The target was a YD repeat protein from Cyanophyceae.

Target sequence: MGKKKDIKQIEAIAKEFHMSKEIREAFGEFIEQEKTNGNRGSLNQRGDFTYGELRQKAREFLDLLD

Starting antibody Fv, numbered sequentially along each chain: VH: QVQLQESGPGLVKPSETLSLTCTVSGGSVTSNVFGLGWIRQPPGKGLEWIGSIFFSVLTYYNPSLKSRVTISVDTSKNQFSLKMNSMTAADTAVYYCARGDYVNDPDGNRTRVSAFNYWGQGTLVTVSS VL: QSALTQPPSVSGAPGQRVAISCTGSSANIGAGSRVHWYQQLPRTAPKLLIYGNSKRPSGVPDRFSGSQSGTSASLVITGLQPEDEADYFCQSRDKSLNMKVFGTGTKVTVL

Here is the predicted structure of the unmutated complex.
């Protein structure tokens, strides 16, 4: 349920930012670490991210690669 | 507090492979770590980036060294490593491991960084026959 | 060629101001890659001094400041102290080579 929704949104964001396969996989890992470390989203009580929050996370992620 | 320590041989013969290990203490080699890197400095000279691994999965190397360099992570030992094949006298340098995670800013906030905010003390590797 | 250009040395008396330039290209600083600065005291490892062009980690005195404009960056030390005598390196990312690049280094001498 939550896993499938996250995967679809992460894939959509990765396509928007033109991430390669390797970078997309690393972005997924970054998002998982963010949830585990308490940097949770506002979509629901589980702390899932809205699409806008994921887009901002993608900018942060790519900046950390820089 | 996170600390990094390089270990490995100080002397390597020409054409042999250098193998260095960086041991992380006071923190995880993977959790909350954004980049792990190896940098070298020939005696009396500047810093040269060898390569980095980001988010434990993305590895990038200095193009001039890429053909002979491998960086890897061993989470069970809380370490990351450098292998460099075909060593020559030109590879004599101090080798540093380094990491980027968070810095505390003057206001007390923690800020994520792509810079190297933790460094090992360095280890001299001499290539000599 | 794959290094950012810095002056080999700068000097100043205690209390004075020195500035260290870091010149890149359109492939690195000019492409928007952030600039970080490291201080290397004699016989020690580098230490992060400035990150993200201008931000200071806790514990770095506010007499150190960084800036970026165009294809170049600058580190300024005001109120120069004897303990500031060290080598200083800038670092950025070259987007065309996809590599981290250090500057050539600047030795600061306190007179």
């Amino acid at each position: 349920m939550g896993k499938k929704k996250d995967i679809k949104q992460i894939e959509a964001i990765a396509k928007e930012f033109h991430m390669s396969k390797e970078i997309r996989e690393a972005f997924g890992e970054f998002i998982e670490q963010e949830k585990t470390n308490g940097n949770r989203g506002s979509l629901n009580q589980r702390g899932d991210f809205t699409y806008g929050e994921l887009r901002q996370k993608a900018r942060e992620f790519l900046d950390l690669l820089d | 507090q996170v600390q990094l320590q390089e270990s490995g041989p100080g002397l390597v013969k020409p054409s042999e492979t250098l193998s260095l290990t960086c041991t992380v203490s006071g923190g995880s080699v993977t959790s909350n770590v954004f980049g792990l890197g190896w940098i070298r400095q020939p005696p009396g000279k500047g810093l040269e980036w060898i390569g980095s691994i980001f988010f434990s999965v993305l590895t990038y190397y200095n193009p001039s060294l890429k053909s002979r360099v491998t960086i890897s992570v061993d989470t069970s030992k809380n370490q990351f490593s450098l292998k460099m094949n075909s060593m020559t006298a030109a590879d004599t340098a101090v080798y540093y491991c380094a990491r980027g995670d968070y810095v505390n800013d003057p206001d007390g906030n923690r800020t994520r960084v792509s810079a190297f905010n933790y460094w090992g003390q360095g280890t001299l590797v001499t290539v000599s026959s | 060629q794959s290094a950012l250009t810095q002056p080999p040395s700068v000097s100043g008396a205690p209390g004075q101001r020195v500035a260290i330039s870091c010149t890149g290209s359109s492939a690195n600083i000019g492409a928007g890659s952030r600039v970080h600065w490291y201080q290397q005291l004699p016989r020690t490892a580098p230490k992060l001094l400035i990150y993200g062009n201008s931000k200071r980690p806790s514990g770095v005195p506010d007499r150190f400041s960084g800036s970026q404009s165009g294809t170049s960056a600058s580190l300024v030390i005001t109120g120069l102290q004897p303990e500031d005598e060290a080598d200083y390196f800038c670092q950025s990312r070259d987007k065309s080579l996809n590599m981290k690049v250090f500057g050539t280094g600047t030795k600061v001498t306190v007179l």

All structures and binding effects described here were computed, and none came from measurements.

The first design carried heavy T30I, and this variant was predicted to bind about as strongly as the start. The threonine, in CDR-H1, had only grazed the target's Q33, whereas the isoleucine formed a backbone hydrogen bond to it. Such a bond needs no particular side chain, which may be why the change counted for little. The start remained the running best.

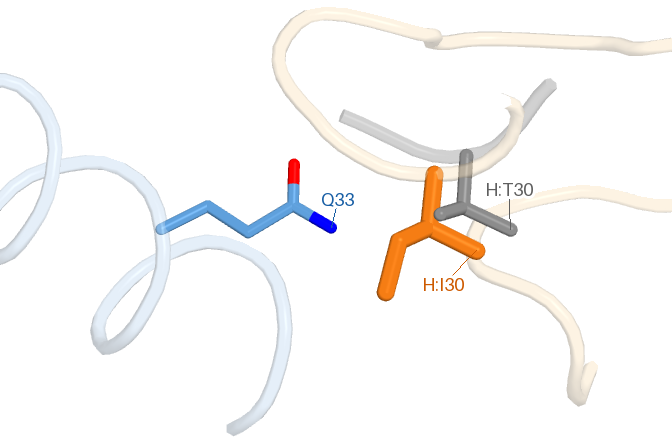
Heavy T30I beside the target's Q33, with the old side chain in gray, the new one in orange and target residues in blue. Here and below, any dashes link polar atoms that lie close in one sampled model; the text counts only contacts that most of the models share.

Applied to this binder, light K95R was predicted to be neutral for binding. In CDR-L3, a glancing contact with the target's D66 became a salt bridge. Arginine pairs well with a carboxylate, but light R93 already bridged to D66, so another positive partner may have had little to add.

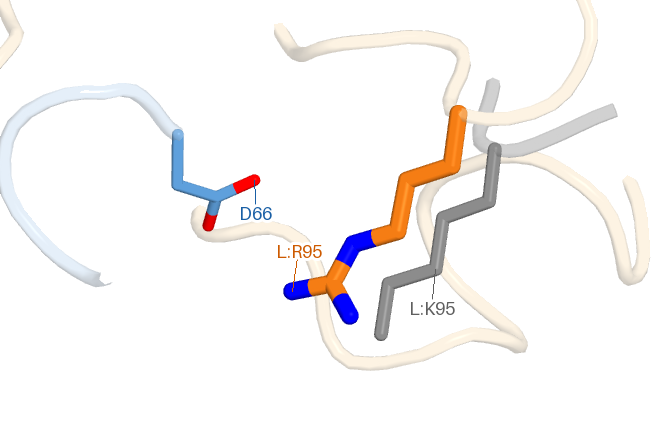
Light K95R and the target's D66.

Heavy L36G and light R34K were scored together, and the verdict was a predicted loss. Heavy position 36, in CDR-H1, had no lasting target contact with either residue. In CDR-L1, the lysine gave up the arginine's salt bridge to the target's D63 and made a backbone hydrogen bond to D66. The cost could have come from that exchange or from glycine loosening the heavy loop.

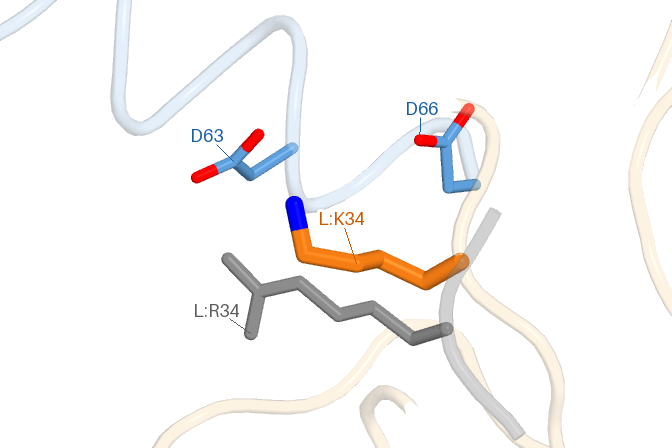
Light R34K with the target's D63 and D66.

The variant with heavy Y102F and light G32Q was expected to bind about as strongly as the running best. Without its hydroxyl, the CDR-H3 ring lost a faint contact with the target's N39. The CDR-L1 glutamine brushed the target's D66, just as the glycine had. Both positions seemed peripheral.

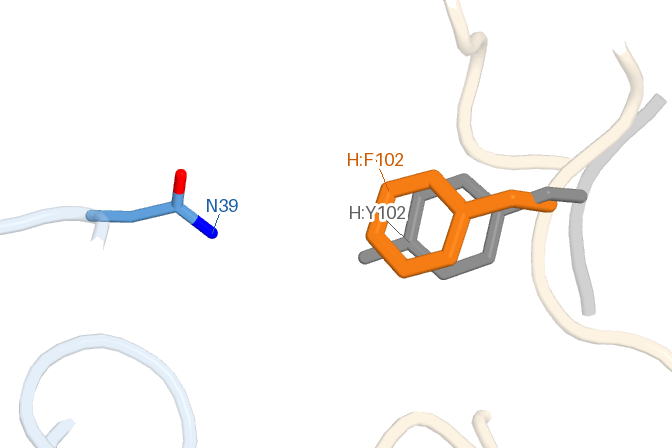
Heavy Y102F and the target's N39.

On its own, light G32S was predicted to leave binding about the same. Serine also made only passing contact with the target's D66, so neither a short nor a long polar side chain had found a firm partner here. The starting sequence was still the running best.

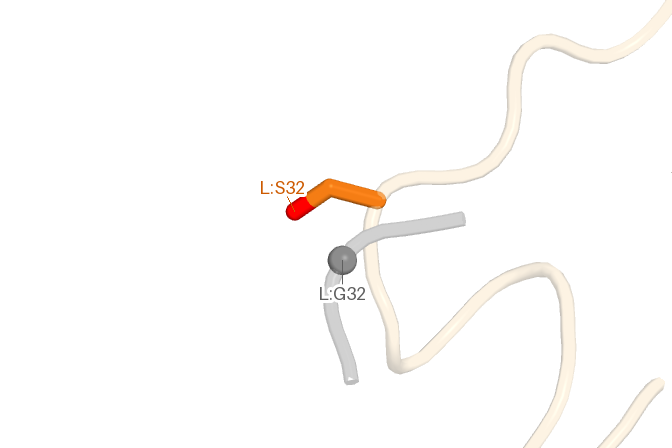
Light G32S, with no target residue near enough to be drawn.

For heavy F34V with heavy F54Y, the computed verdict was a gain. The smaller valine in CDR-H1 still rested against the target's L64, and the tyrosine in CDR-H2 still lay against L65, so both kept a nonpolar surface on these leucines. Nearby, light R93 gained packing on the target's L65 and a hydrogen bond to its backbone. Heavy R112 lost a salt bridge with the target's E60 but also escaped the like charge of K57.

A subtle resettling of the interface may have been responsible, though this design could not divide the credit between its substitutions. Both were carried forward in the new running best.

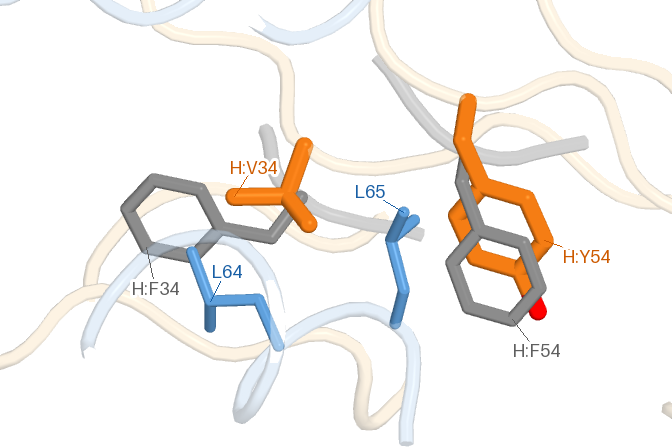
Heavy F54Y and heavy F34V with the target's L64 and L65.

The variant combining heavy L58R and light R34D was predicted to bind less strongly. The CDR-H2 leucine had covered the target's E22, I23, A26 and L65, but arginine kept only L65. The light-chain aspartate lost the salt bridge to the target's D63 and had no steady contact in its place. Heavy V57 moved onto the target's E22 and I23, while light R93 lost hold of L65. A charge on a largely nonpolar patch and an acid near an acidic stretch were both plausible causes.

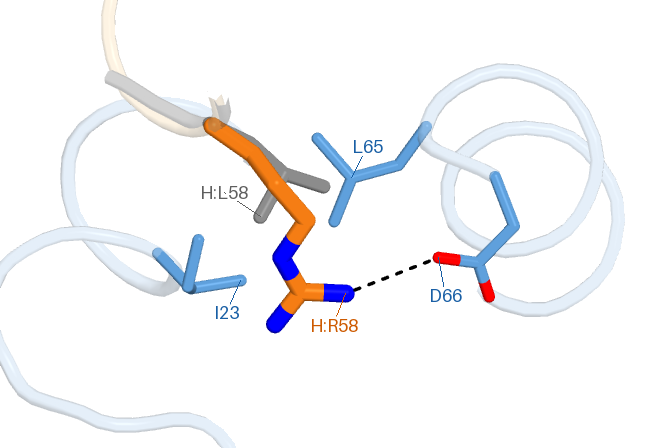
Heavy L58R with the target's I23, L65 and D66, the old binder laid onto the new pose.

Applied to the running best, heavy S114D was predicted to be neutral. The CDR-H3 serine had hydrogen-bonded to the backbone of the target's L64, whereas aspartate simply packed against that residue. Light R93 also stopped packing on the target's L65. Neither contact appeared essential, and the serine stayed.

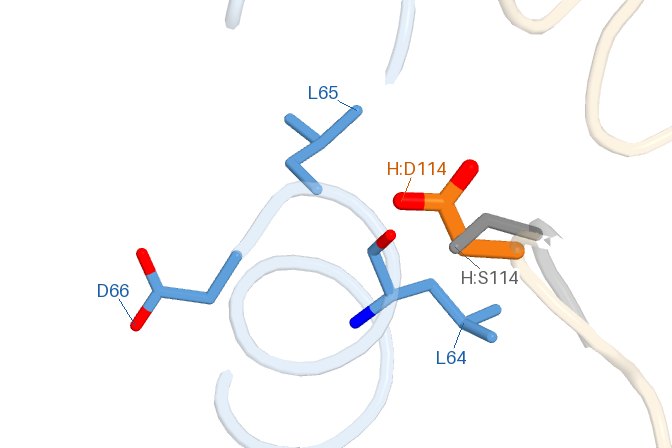
Heavy S114D with the target's L64, L65 and D66.

Scoring heavy F55L with heavy V57T returned a predicted loss. The CDR-H2 phenylalanine had reached across the target's A26, F30, Q33, F61 and L65, while leucine touched only F61. Threonine left the valine's place on the target's E25 and A26 for E29. New contacts with the target's D66, from heavy S114, light R34 and light H36, did not compensate. The shrunken hydrophobic contact was a likely cause, although the threonine could have contributed.

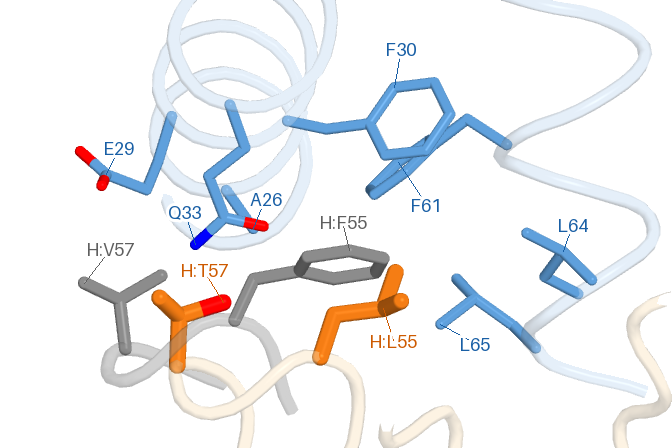
Heavy F55L and heavy V57T with the target's A26, E29, F30, Q33, F61, L64 and L65.

Paired instead with heavy S114M, heavy F55L gave a variant expected to bind less strongly than the running best. Leucine held only the target's A26 and F61. Methionine traded the serine's hydrogen bond for packing on the target's L64 and L65, while heavy Y54 and L58 both lost L65. That both leucine designs fell behind suggested a need for the broad ring at heavy 55, though neither isolated it.

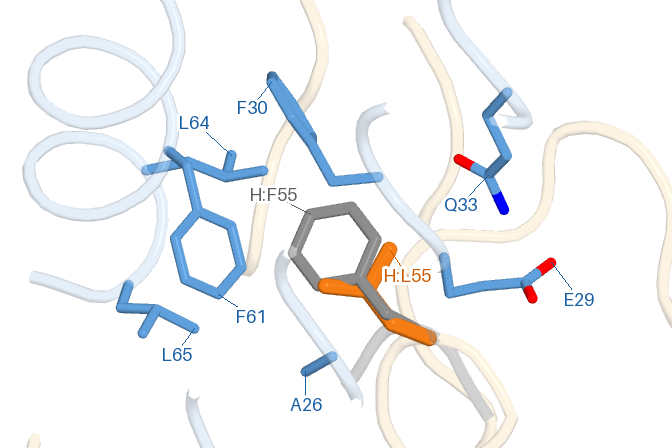
Heavy F55L with the target's A26, E29, F30, Q33, F61, L64 and L65.

Heavy F55N alone was predicted to be detrimental to binding. Asparagine hydrogen-bonded to the target's Q33 but gave up all of the ring's packing, and the pose shifted. Heavy Y54 picked up the target's F61 and L64, while heavy L58 lost I23 and L65 and heavy N32 lost its hydrogen bond to N37. A small polar side chain apparently could not replace an aromatic one on this hydrophobic surface.

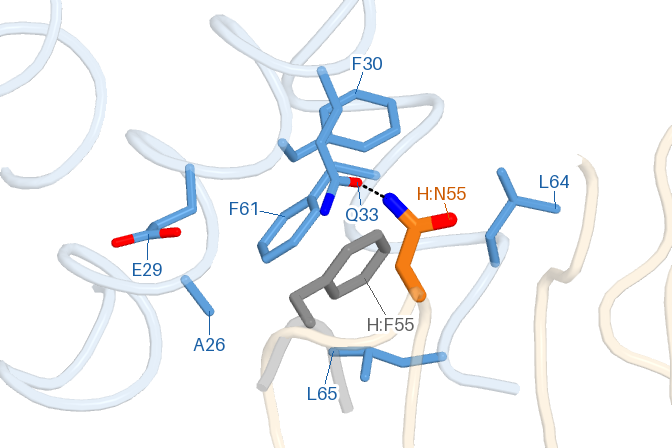
Heavy F55N with the target's A26, E29, F30, Q33, F61, L64 and L65.

For light R34H, the computed verdict was neutral. Histidine only skimmed the target's D63 and D66, so the salt bridge to D63 seemed dispensable. The earlier losses with lysine and aspartate here may therefore have come from their partner substitutions, or from drawbacks that histidine did not share. Arginine was retained.

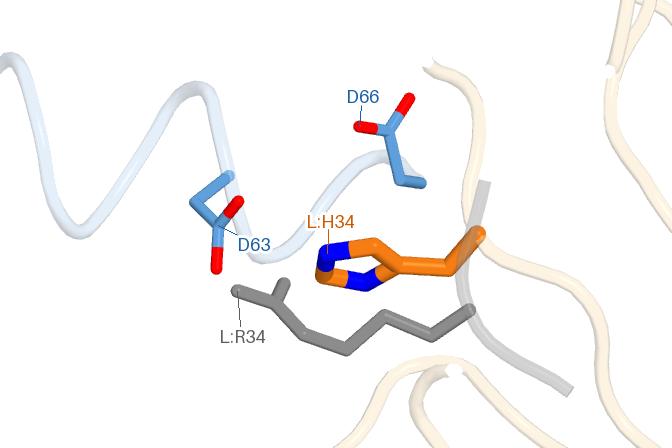
Light R34H with the target's D63 and D66.

The heavy Y54F variant, which restored the original residue, was predicted to bind less strongly. Either ring packed on the target's L65, but with phenylalanine, heavy L58 lost the target's E22 and I23, and light R93 no longer packed on L65. This isolated a predicted benefit of the tyrosine hydroxyl when heavy V34 was present. The hydroxyl had no evident bond to the target, so its effect may have been indirect.

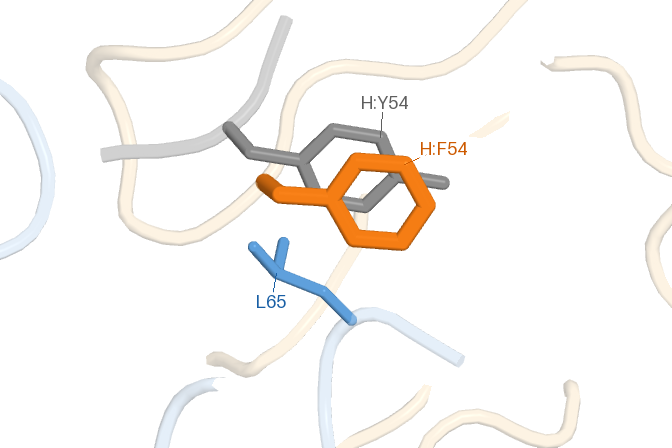
Heavy Y54F and the target's L65.

Applied together, heavy F55N and heavy R112S were predicted to be severely detrimental. Asparagine again offered only hydrogen bonding to the target's Q33. In CDR-H3, the arginine had packed on the target's F30 and L64, hydrogen-bonded to Q33 and formed a salt bridge with E34, whereas serine merely grazed D63. The pose shifted, and the drop exceeded that of heavy F55N alone, suggesting that the arginine gave support of its own.

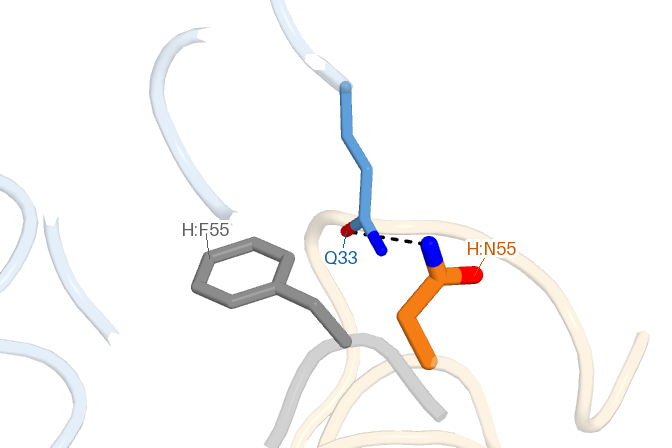
Heavy F55N and the target's Q33, the old binder laid onto the new pose.

Scored by itself, heavy R112I was a predicted loss. Isoleucine preserved the packing on the target's F30 and L64 but could not bond to Q33 or E34. Heavy Y102 and R110 gained hydrogen bonds to the target's E34 and N37, respectively, while heavy V34 lost L64. Nonpolar bulk seemed insufficient where arginine had supplied both a long aliphatic stem and a charged tip.

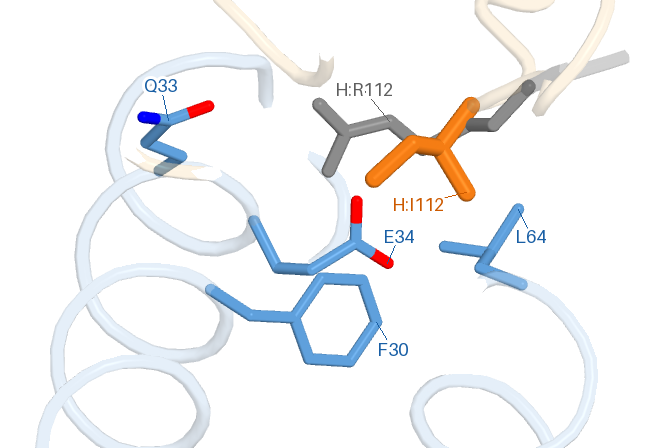
Heavy R112I with the target's F30, Q33, E34 and L64.

The light R93Y variant was expected to bind more strongly. The CDR-L3 arginine had packed on the target's L65 and D66, hydrogen-bonded to the L65 backbone and formed a salt bridge with D66. Tyrosine kept only the packing on D66, so the contacts did not explain the gain. A rigid ring may simply have suited this end of the target better than a flexible, charged chain. Light Y93 was carried forward in the new running best.

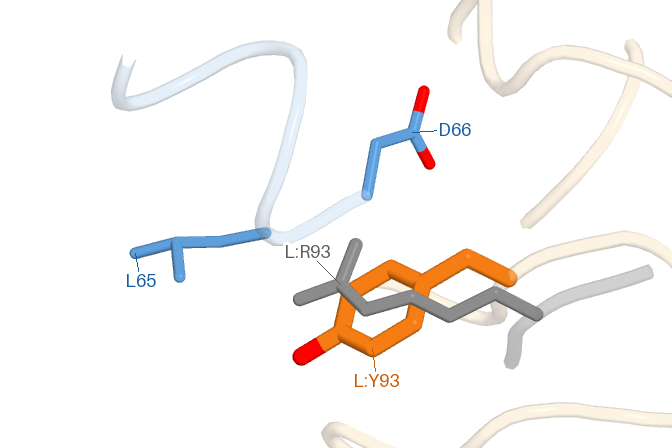
Light R93Y with the target's L65 and D66.

In that background, heavy Y54R was predicted to weaken binding. Arginine still packed on the target's L65 and added a hydrogen bond to its backbone. However, heavy F55 lost the target's A26 and Q33, and heavy V33 lost a backbone hydrogen bond to Q33. As with phenylalanine at this position, the neighbors suffered, suggesting that tyrosine helped to seat the surrounding residues.

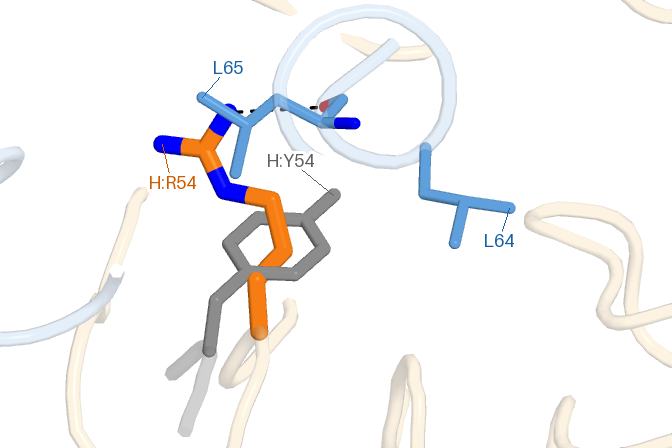
Heavy Y54R with the target's L64 and L65.

The best design overall carried heavy F34V, heavy F54Y and light R93Y. It was predicted to bind far better than the start, with moderate confidence in the modelled interface.

Final sequence: VH: QVQLQESGPGLVKPSETLSLTCTVSGGSVTSNVVGLGWIRQPPGKGLEWIGSIYFSVLTYYNPSLKSRVTISVDTSKNQFSLKMNSMTAADTAVYYCARGDYVNDPDGNRTRVSAFNYWGQGTLVTVSS VL: QSALTQPPSVSGAPGQRVAISCTGSSANIGAGSRVHWYQQLPRTAPKLLIYGNSKRPSGVPDRFSGSQSGTSASLVITGLQPEDEADYFCQSYDKSLNMKVFGTGTKVTVL

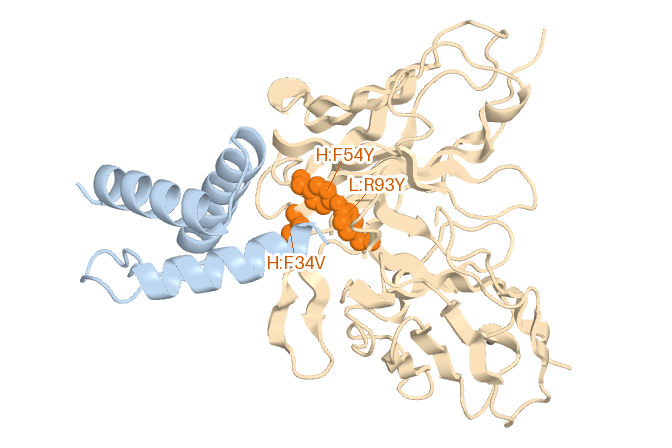
The whole final complex, with the target in pale blue, the binder in pale orange and the side chains that differ from the start as orange spheres.

The predictions favored a binder that covered the target's helical, hydrophobic face with CDR-H2. At its center was a large aromatic at heavy 55, against the target's A26, F30, F61 and L65. Nonpolar heavy V57 and L58 extended the cover toward the target's A26 and I23, although substitutions there were only tried in pairs. Heavy 54 did best as tyrosine on the target's L65, accompanied by heavy V34 on L64. Heavy 112 favored arginine, which could pack on the target's L64 while bonding to Q33 and E34.

At the target's acidic end, the predictions preferred tyrosine at light 93 against D66, and salt bridges mattered little: adding one at light 95 or removing one at light 34 left predicted binding about the same. Heavy 30 and light 32 were also tolerant, and heavy 114 accepted aspartate. The changes to avoid were a smaller or polar residue at heavy 55, loss of the long, charged side chain at heavy 112, and replacement of heavy Y54, even when the substitute brought a new hydrogen bond.